# Reading a nanobody interface against a helix-turn-helix protein

The starting design is a 114-residue nanobody (VHH), modelled against a Corynebacterium DNA-binding protein with a helix-turn-helix domain. The target sequence may cover only one domain of that protein.

Target: MSTEDKRRSPEPAWLLNITTDSRHAIAQRLGISHTKLNRQINGTTPLTADLVLNIAHAYKADPIRALLQAGKLTPSDMRPYSAANNALAALTNKTLLQELLRREPVEGD

Starting design: QVQLVETGGGLVQPGGSLRLSCTASGFTFSFATMTWYRQAPGKQRELVAVIIVSYGVTNYTDSVRGRFTISRDNTKNMVYLQMNSLKPEDTAVYYCNVRGSSSWGQGTQVTVSS

Predicted complex (target, then binder):
Amino acid sequence: MSTEDKRRSPEPAWLLNITTDSRHAIAQRLGISHTKLNRQINGTTPLTADLVLNIAHAYKADPIRALLQAGKLTPSDMRPYSAANNALAALTNKTLLQELLRREPVEGD
Amino acid sequence: QVQLVETGGGLVQPGGSLRLSCTASGFTFSFATMTWYRQAPGKQRELVAVIIVSYGVTNYTDSVRGRFTISRDNTKNMVYLQMNSLKPEDTAVYYCNVRGSSSWGQGTQVTVSS
Repeated sequence: MSTEDKRRSPEPAWLLNITTDSRHAIAQRLGISHTKLNRQINGTTPLTADLVLNIAHAYKADPIRALLQAGKLTPSDMRPYSAANNALAALTNKTLLQELLRREPVEGD
Repeated sequence: QVQLVETGGGLVQPGGSLRLSCTASGFTFSFATMTWYRQAPGKQRELVAVIIVSYGVTNYTDSVRGRFTISRDNTKNMVYLQMNSLKPEDTAVYYCNVRGSSSWGQGTQVTVSS
């Protein structure tokens, strides 16, 4: 259920596809600062892959779909891994997530 | 309330090793990215290592890559930082945290000196 944002500043599609909870509720669920969450969603600081993954995990959503919708993965990123999905899906997903995380610099909050 | 308790710091010679531990509470551990930061005297706190708890995937700042290893124990809600090949420039107070949290523990001092 939305609050004051439903009329003026819609949430990004990747987030709406995961949950209708307010940003305050999401921050509370993840144990993170509401202010820092807002900065990433609004684009004031870079949206990180780990935030997208943790939101998807907390709400039992598909992490790969969430990353694609958030623009953290492209169809091109998926191509090297698609054939392996059938045999070792869990390992393939971890390898892909490790590569994605490697691309993002470790920087301060 | 997020609460963090860091232990395992100490005095070590250059080239030595230490293992830091972090006990974390007040949040759902599997929803977090856990982090280690460090702060040297007169410097800003810097992020050193991250682990996405649910997936076990990790990353590091360049100055520690290959020397430090972050890990976690989901059953104990603990995070570790194994520090090998320590250098004097690694001297700092080390903090663990939930990435995106504003709560901080007291940290644990690591001193690398001959």

Every structure here is computed, and every verdict on binding comes from a prediction about the interface, with nothing measured. Residues are numbered sequentially along each chain, without an antibody numbering scheme.

The nanobody uses all three CDR loops. In CDR1, Phe31 rests against the target's Arg29, His57 and Ala58, while Thr33 hydrogen-bonds to its Asp50 and Asn54. CDR2 lies across a largely hydrophobic surface that includes the target's Leu53, Leu97 and Leu101. CDR3 meets the target's Ser33, Lys36 and Asp50, and the framework residues Tyr37 and Leu47 reach its C-terminal tail.

Each design is made from the best design so far and compared with it. All substitutions are in the binder.

## Design 1

What does Tyr55→Lys/Arg99→Leu, spanning CDR2 and CDR3, do to the starting design?

Result: The design is a far poorer predicted binder and is dropped. Tyr55 lay against the target's Leu53, Pro63 and Leu97, and Arg99 formed a salt bridge with its Asp50. The variant cannot be placed reliably on the target. A charge arrives at a hydrophobic patch while another leaves its partner, and either change could be responsible.

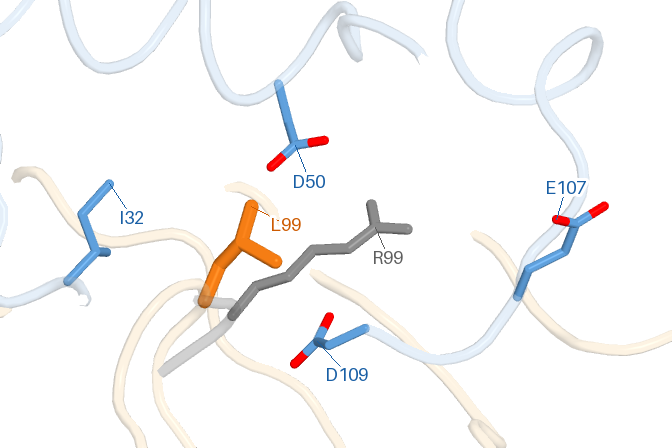
Arg99→Leu, overlaid on the earlier pose near the target's Ile32, Asp50, Glu107 and Asp109, with the old side chain gray, the new one orange and target residues blue. These views use one predicted model apiece and draw its polar contacts as dashes; the description keeps to bonds found in a majority of the models.

## Design 2

How does Arg99→Met in CDR3 fare alone?

Result: The predicted effect is strongly negative, and no dependable binding mode emerges. Methionine is long and flexible like arginine, but it has no charge to pair with the target's Asp50. This suggests that length cannot replace the salt bridge. Arg99 stays.

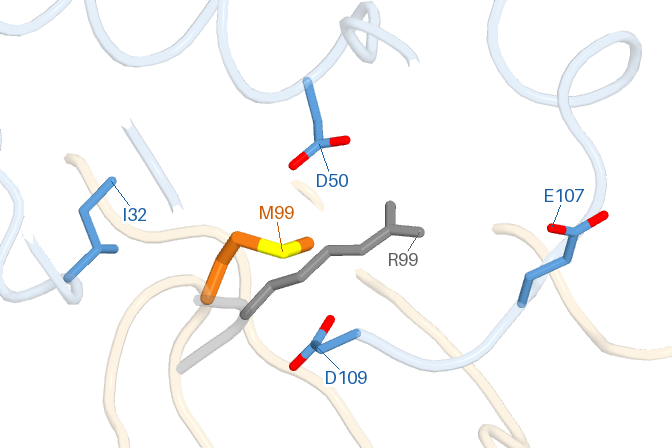
Arg99→Met, superimposed on the earlier pose beside the target's Ile32, Asp50, Glu107 and Asp109.

## Design 3

What follows from Val57→Gln in CDR2?

Result: It is predicted to be very damaging, so valine is kept. Val57 nestles among the target's Lys94, Leu97, Gln98 and Leu101, whereas the variant's position is uncertain. A longer side chain with a polar amide probably fits poorly between these leucines.

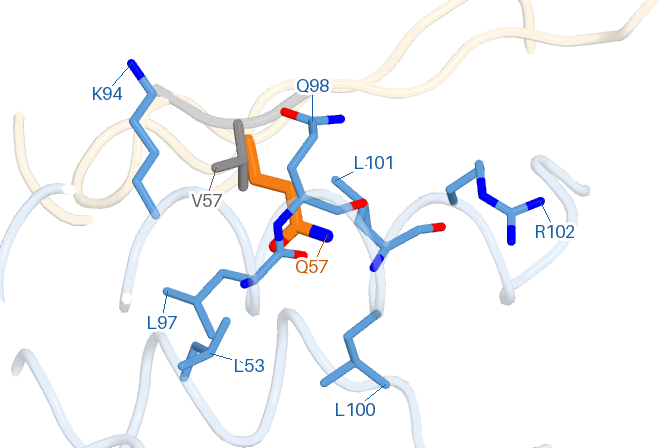
Val57→Gln, overlaid on the earlier pose among target residues including Lys94, Leu97, Gln98 and Leu101.

## Design 4

What is the effect of Tyr55→Arg in CDR2?

Result: The design underperforms badly in silico, with no trustworthy placement, and is discarded. The tyrosine ring offered a broad surface to the target's Leu53, Pro63 and Leu97. These nonpolar residues cannot compensate a charged group, a likely difficulty for both arginine and the earlier lysine.

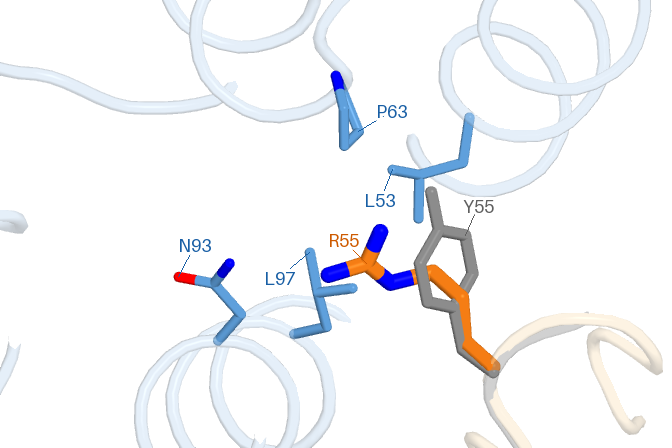
Tyr55→Arg, set on the earlier pose next to the target's Leu53, Pro63, Asn93 and Leu97.

## Design 5

How does Phe31→Asp/Gly100→Asn, in CDR1 and CDR3, compare?

Result: This is a much poorer predicted binder, and neither substitution is kept. Phe31 covered the target's Arg29, His57 and Ala58, and Gly100 shared a main-chain hydrogen bond with its Ser33. The new complex is too uncertain to interpret. Losing the ring is a plausible cost, but the asparagine may also contribute.

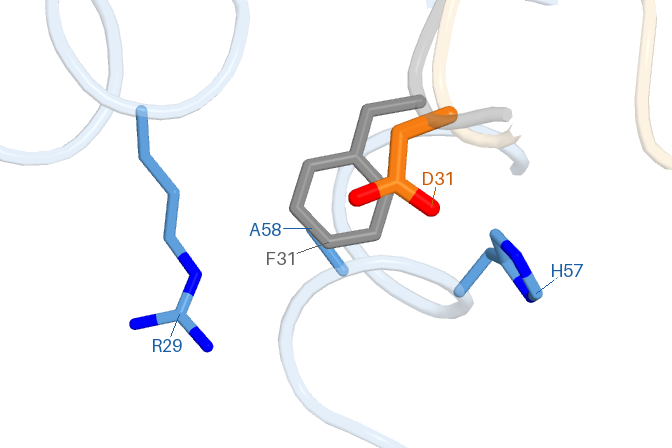
Phe31→Asp, overlaid on the earlier pose by the target's Arg29, His57 and Ala58.

## Design 6

What happens with Phe27→Tyr/Thr58→Arg, in CDR1 and CDR2?

Result: The pair is predicted to be highly damaging and is set aside. Phe27 only grazed the target's Gly31, and Thr58 hydrogen-bonded through its backbone to the target's Gln98. Neither contact obviously needs the original side chain, so they do not explain why the variant lacks a credible pose.

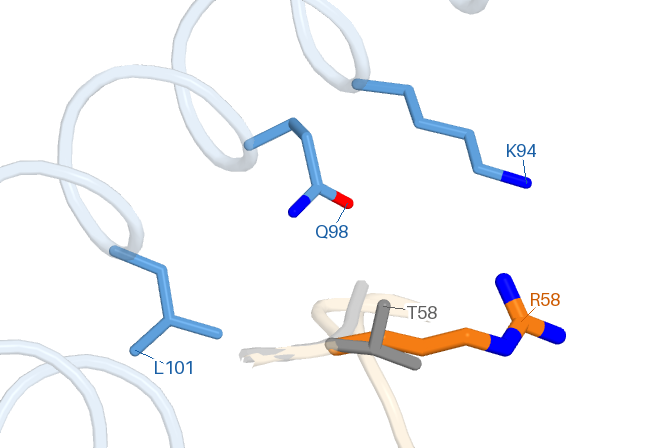
Thr58→Arg, superimposed on the earlier pose near the target's Lys94, Gln98 and Leu101.

## Design 7

How does the design respond to Gly56→Lys in CDR2?

Result: The predicted effect is sharply negative, and glycine remains. Gly56 made only glancing contact with the target's Lys94, yet the variant has no well-defined placement. Glycine can adopt backbone angles that other residues resist, so the substitution may distort the loop between Tyr55 and Val57.

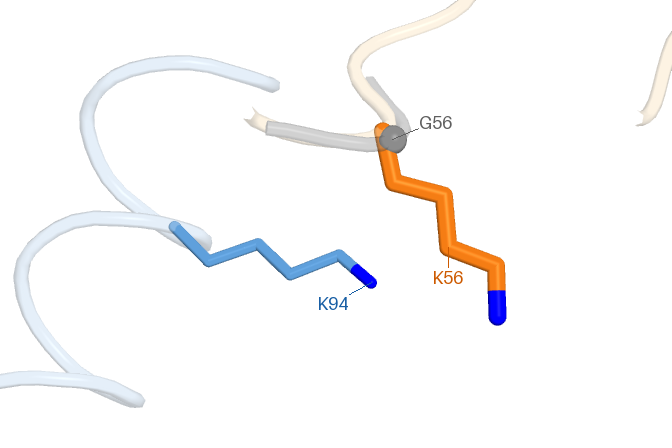
Gly56→Lys, overlaid on the earlier pose beside the target's Lys94.

## Design 8

What does Phe31→Leu/Thr58→Arg, in CDR1 and CDR2, bring?

Result: It underperforms by a wide margin in silico and is not carried forward. Leu31 reaches the same target residues as phenylalanine did, and the binder's Tyr55 gains contact with the target's His57. Arg58, however, loses the backbone hydrogen bond and merely brushes the target's Gln98 and Leu101. Appearing in both this design and design 6 makes the arginine a suspect, though it is never tested alone.

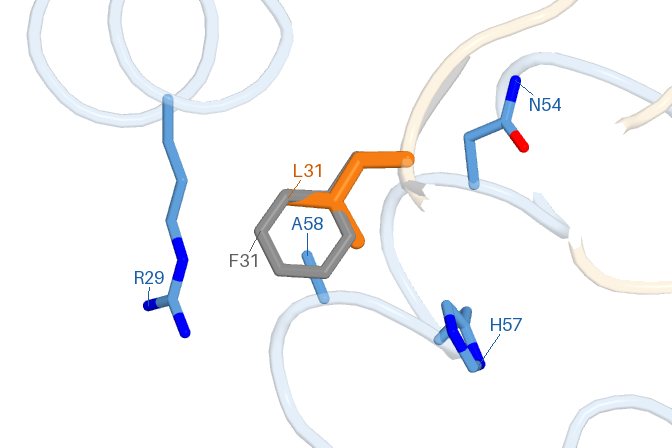
Phe31→Leu beside the target's Arg29, Asn54, His57 and Ala58.

## Design 9

What comes of Gly100→Phe in CDR3?

Result: The design is a better predicted binder and becomes the best design so far. Phe100 keeps the main-chain hydrogen bond to the target's Ser33. It adds contact with the target's Ile32, Lys36, Thr48 and Asp109, along with a backbone hydrogen bond to Asp109. The ring appears to fill space that glycine left empty.

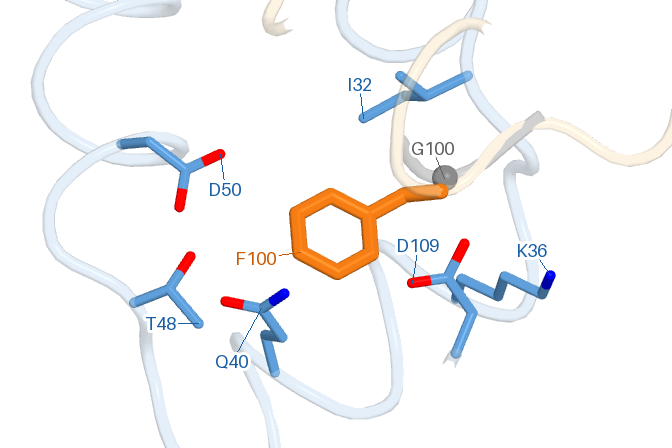
Gly100→Phe among the target's Ile32, Lys36, Gln40, Thr48, Asp50 and Asp109.

## Design 10

With Phe100 in place, how does Gly56→Ile in CDR2 fare?

Result: It is predicted to be severely damaging and is dropped. Gly56 sat at the fringe of the target's Lys94 and Gln98, and the variant cannot be positioned with any certainty. Since a charged and a hydrophobic replacement both do badly, loop geometry is a likelier cause than side-chain chemistry.

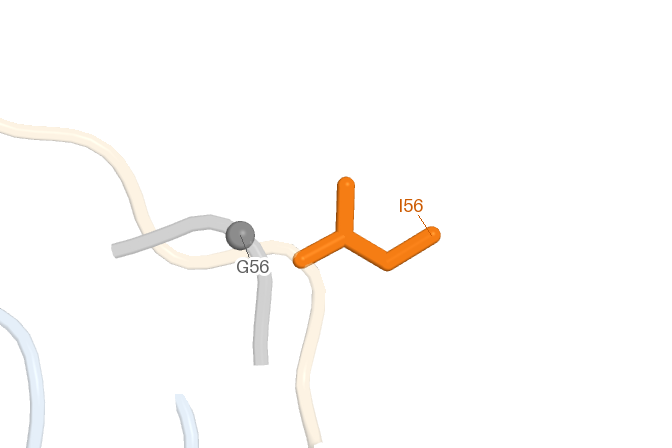
Gly56→Ile, with no target residue near enough to be drawn.

## Design 11

What is the effect of Ser30→Tyr/Phe31→Ser in CDR1?

Result: A far poorer predicted binder emerges, and both original residues stay. Ser30 skimmed the target's His57, while Phe31 lay against its Arg29, Leu30, His57 and Ala58. Neither replacement holds a consistent contact. The nanobody shifts, losing the Tyr55 contact with the target's Pro63 and the hydrogen bonds from Asn59 and Ser101 to the target's Glu104 and Lys36, respectively. Phe31 may help seat the whole binder, although Tyr30 could also be disruptive.

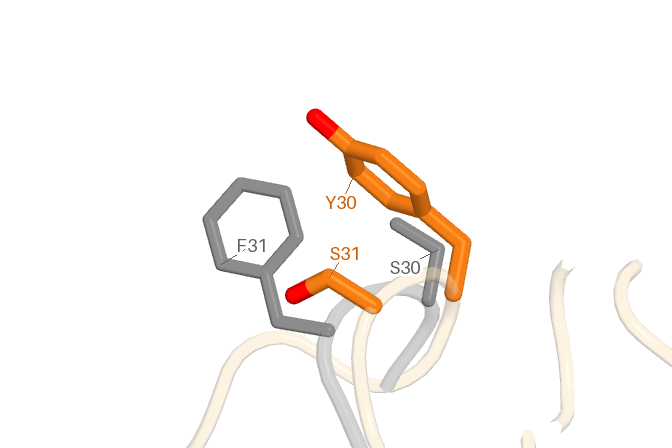
Ser30→Tyr/Phe31→Ser, with the old binder overlaid on the new pose and no target residue close enough to show.

## Design 12

How does Phe27→Arg/Arg99→Asn, in CDR1 and CDR3, turn out?

Result: The predicted effect is heavily negative, with no reliable complex, and the pair is discarded. Phe27 had little contact beyond a light touch on the target's Gly31. Short, neutral asparagine cannot reproduce the salt bridge from Arg99 to the target's Asp50. That fits design 2, though Arg27 may add its own cost.

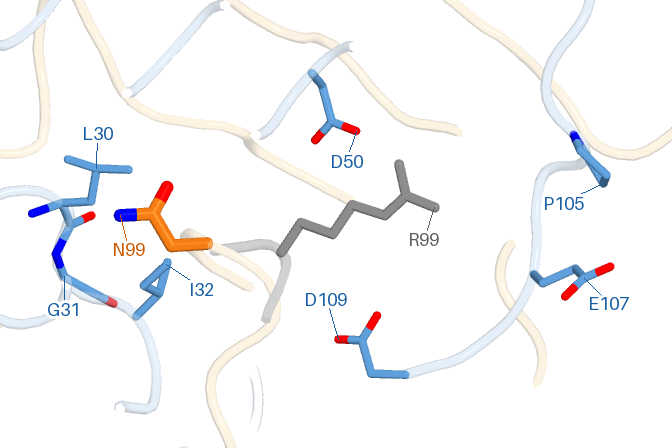
Arg99→Asn, overlaid on the earlier pose near target residues including Ile32, Asp50, Glu107 and Asp109.

## Design 13

What does Arg99→Lys/Phe100→Thr do in CDR3?

Result: The design greatly underperforms in silico, so Arg99 and Phe100 remain. Lys99 preserves the salt bridge to the target's Asp50, but Thr100 touches only the target's Lys36, giving up the other contacts and both backbone hydrogen bonds of Phe100. The binder's Tyr37 also trades its hydrogen bond to the target's Asp109 for contact with Gly108. The losses point toward position 100 without clearing the lysine, and the salt bridge alone is evidently not enough.

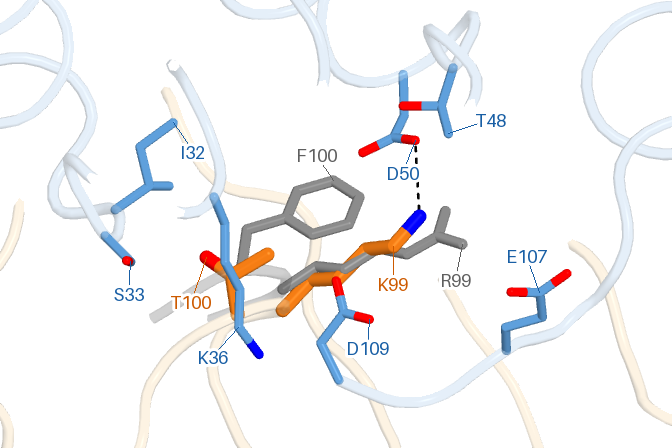
Arg99→Lys/Phe100→Thr among target residues including Ser33, Lys36, Thr48, Asp50 and Asp109.

## Design 14

What follows from Thr33→Lys/Tyr55→Thr, in CDR1 and CDR2?

Result: This combination is predicted to be very damaging and is not adopted. Thr33 hydrogen-bonded to the target's Asp50 and Asn54, and Tyr55 covered its Leu53, Pro63 and Leu97. The variant's placement is unresolved. Despite its complementary charge, lysine may be too long to sit beside Asp50, while threonine may be too small to replace the ring.

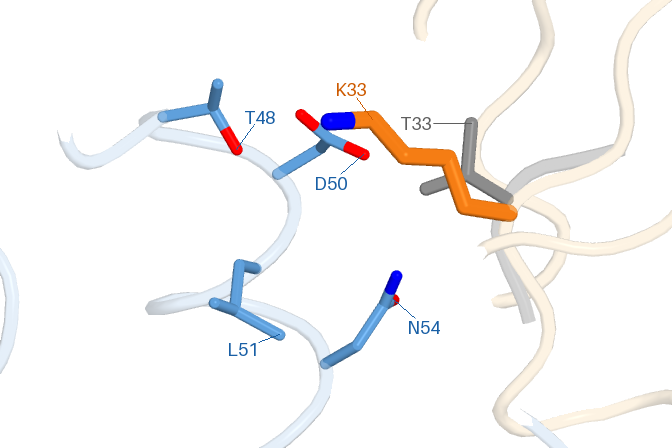
Thr33→Lys, set on the earlier pose by the target's Thr48, Asp50, Leu51 and Asn54.

## Design 15

How does Ser102→Met in CDR3 compare?

Result: It is a much poorer predicted binder, and serine is retained. Met102 presses against the target's Ser33, which Ser102 hardly reached. Elsewhere, the binder's Ser101 and Tyr37 lose their hydrogen bonds to the target's Lys36 and Asp109, respectively, and its Leu47 loses touch with the target's Glu107. The bulky nonpolar side chain seems to unsettle more than it adds.

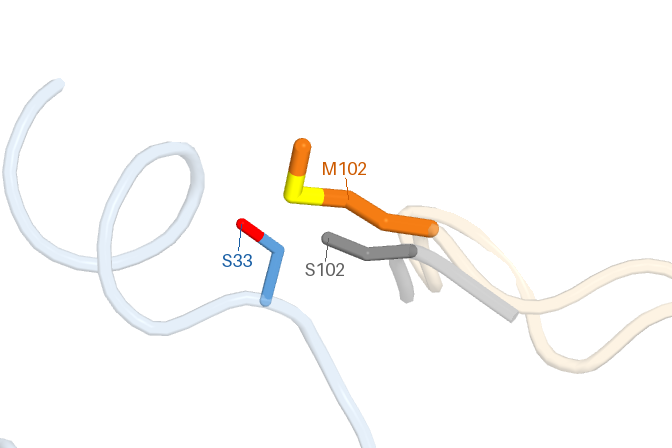
Ser102→Met next to the target's Ser33.

## Design 16

What happens with Phe100→Tyr/Ser102→Asp in CDR3?

Result: The design outperforms the best design so far in silico and takes its place. Tyr100 retains contact with the target's Ile32 and Lys36 and the main-chain bond to Ser33. It leaves the target's Asp109 but now hydrogen-bonds to Thr48 and Asp50, as its added hydroxyl allows. Asp102 turns a faint contact with the target's Ser33 into a hydrogen bond and forms a salt bridge with Lys36. Both suit their surroundings, and their contributions cannot be separated.

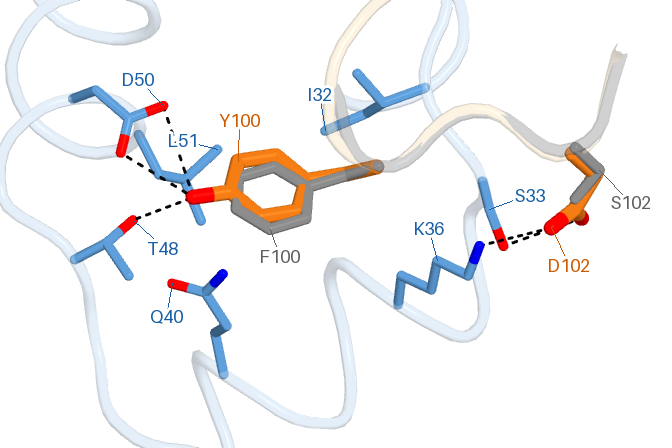
Phe100→Tyr/Ser102→Asp among target residues including Ile32, Ser33, Lys36, Thr48 and Asp50.

## Design 17

What is the effect of Tyr100→Pro in CDR3?

Result: The predicted effect is strongly negative, no convincing pose is found, and tyrosine stays. Proline removes the ring that met the target's Ile32 and Lys36 and the hydroxyl available to Thr48 and Asp50. It also restricts the backbone and has no amide hydrogen, which may compromise the main-chain pairing with the target's Ser33.

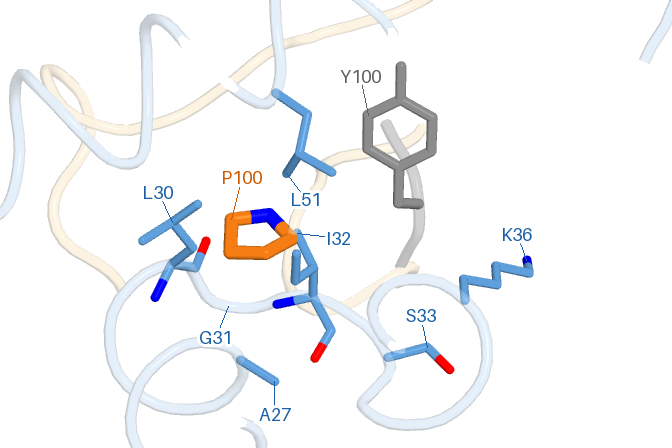
Tyr100→Pro, overlaid on the earlier pose near target residues including Ile32, Ser33, Lys36 and Leu51.

## The overall best design

Design 16 is the best overall, differing from the start by Gly100→Tyr/Ser102→Asp. It is a far better predicted binder than the starting design, and its interface is modelled with confidence.

Final sequence: QVQLVETGGGLVQPGGSLRLSCTASGFTFSFATMTWYRQAPGKQRELVAVIIVSYGVTNYTDSVRGRFTISRDNTKNMVYLQMNSLKPEDTAVYYCNVRYSDSWGQGTQVTVSS

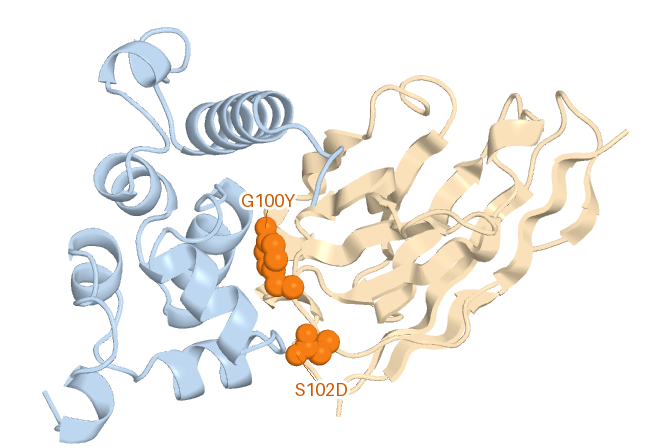
The whole final complex, with the target pale blue, the binder pale orange and the side chains that differ from the start as orange spheres.

## What this target wants from a binder

In CDR3, the predictions favor an aromatic residue at position 100, against the target's Ile32 and Lys36, with its backbone paired to Ser33. The best combination is tyrosine there and aspartate at 102, adding polar bonds to the target's Thr48, Asp50, Ser33 and Lys36. Arg99 is favored opposite the target's Asp50, and lysine there remains unproven.

In CDR2, they favor the Tyr55 ring on the target's Leu53, Pro63 and Leu97, glycine at 56, and the compact, nonpolar Val57 between the target's Leu97 and Leu101. The binder's Ile52 and Asn59 extend this surface but were never varied. In CDR1, the best design keeps aromatic Phe31 against the target's Arg29, His57 and Ala58, and small, polar Thr33 bonded to Asp50 and Asn54. These two positions, like Thr58, changed only in pairs, so the evidence for them is weaker.

The predictions argue against a positive charge at 55, added bulk at 56, a long polar side chain at 57, an uncharged residue at 99, proline at 100 and methionine at 102.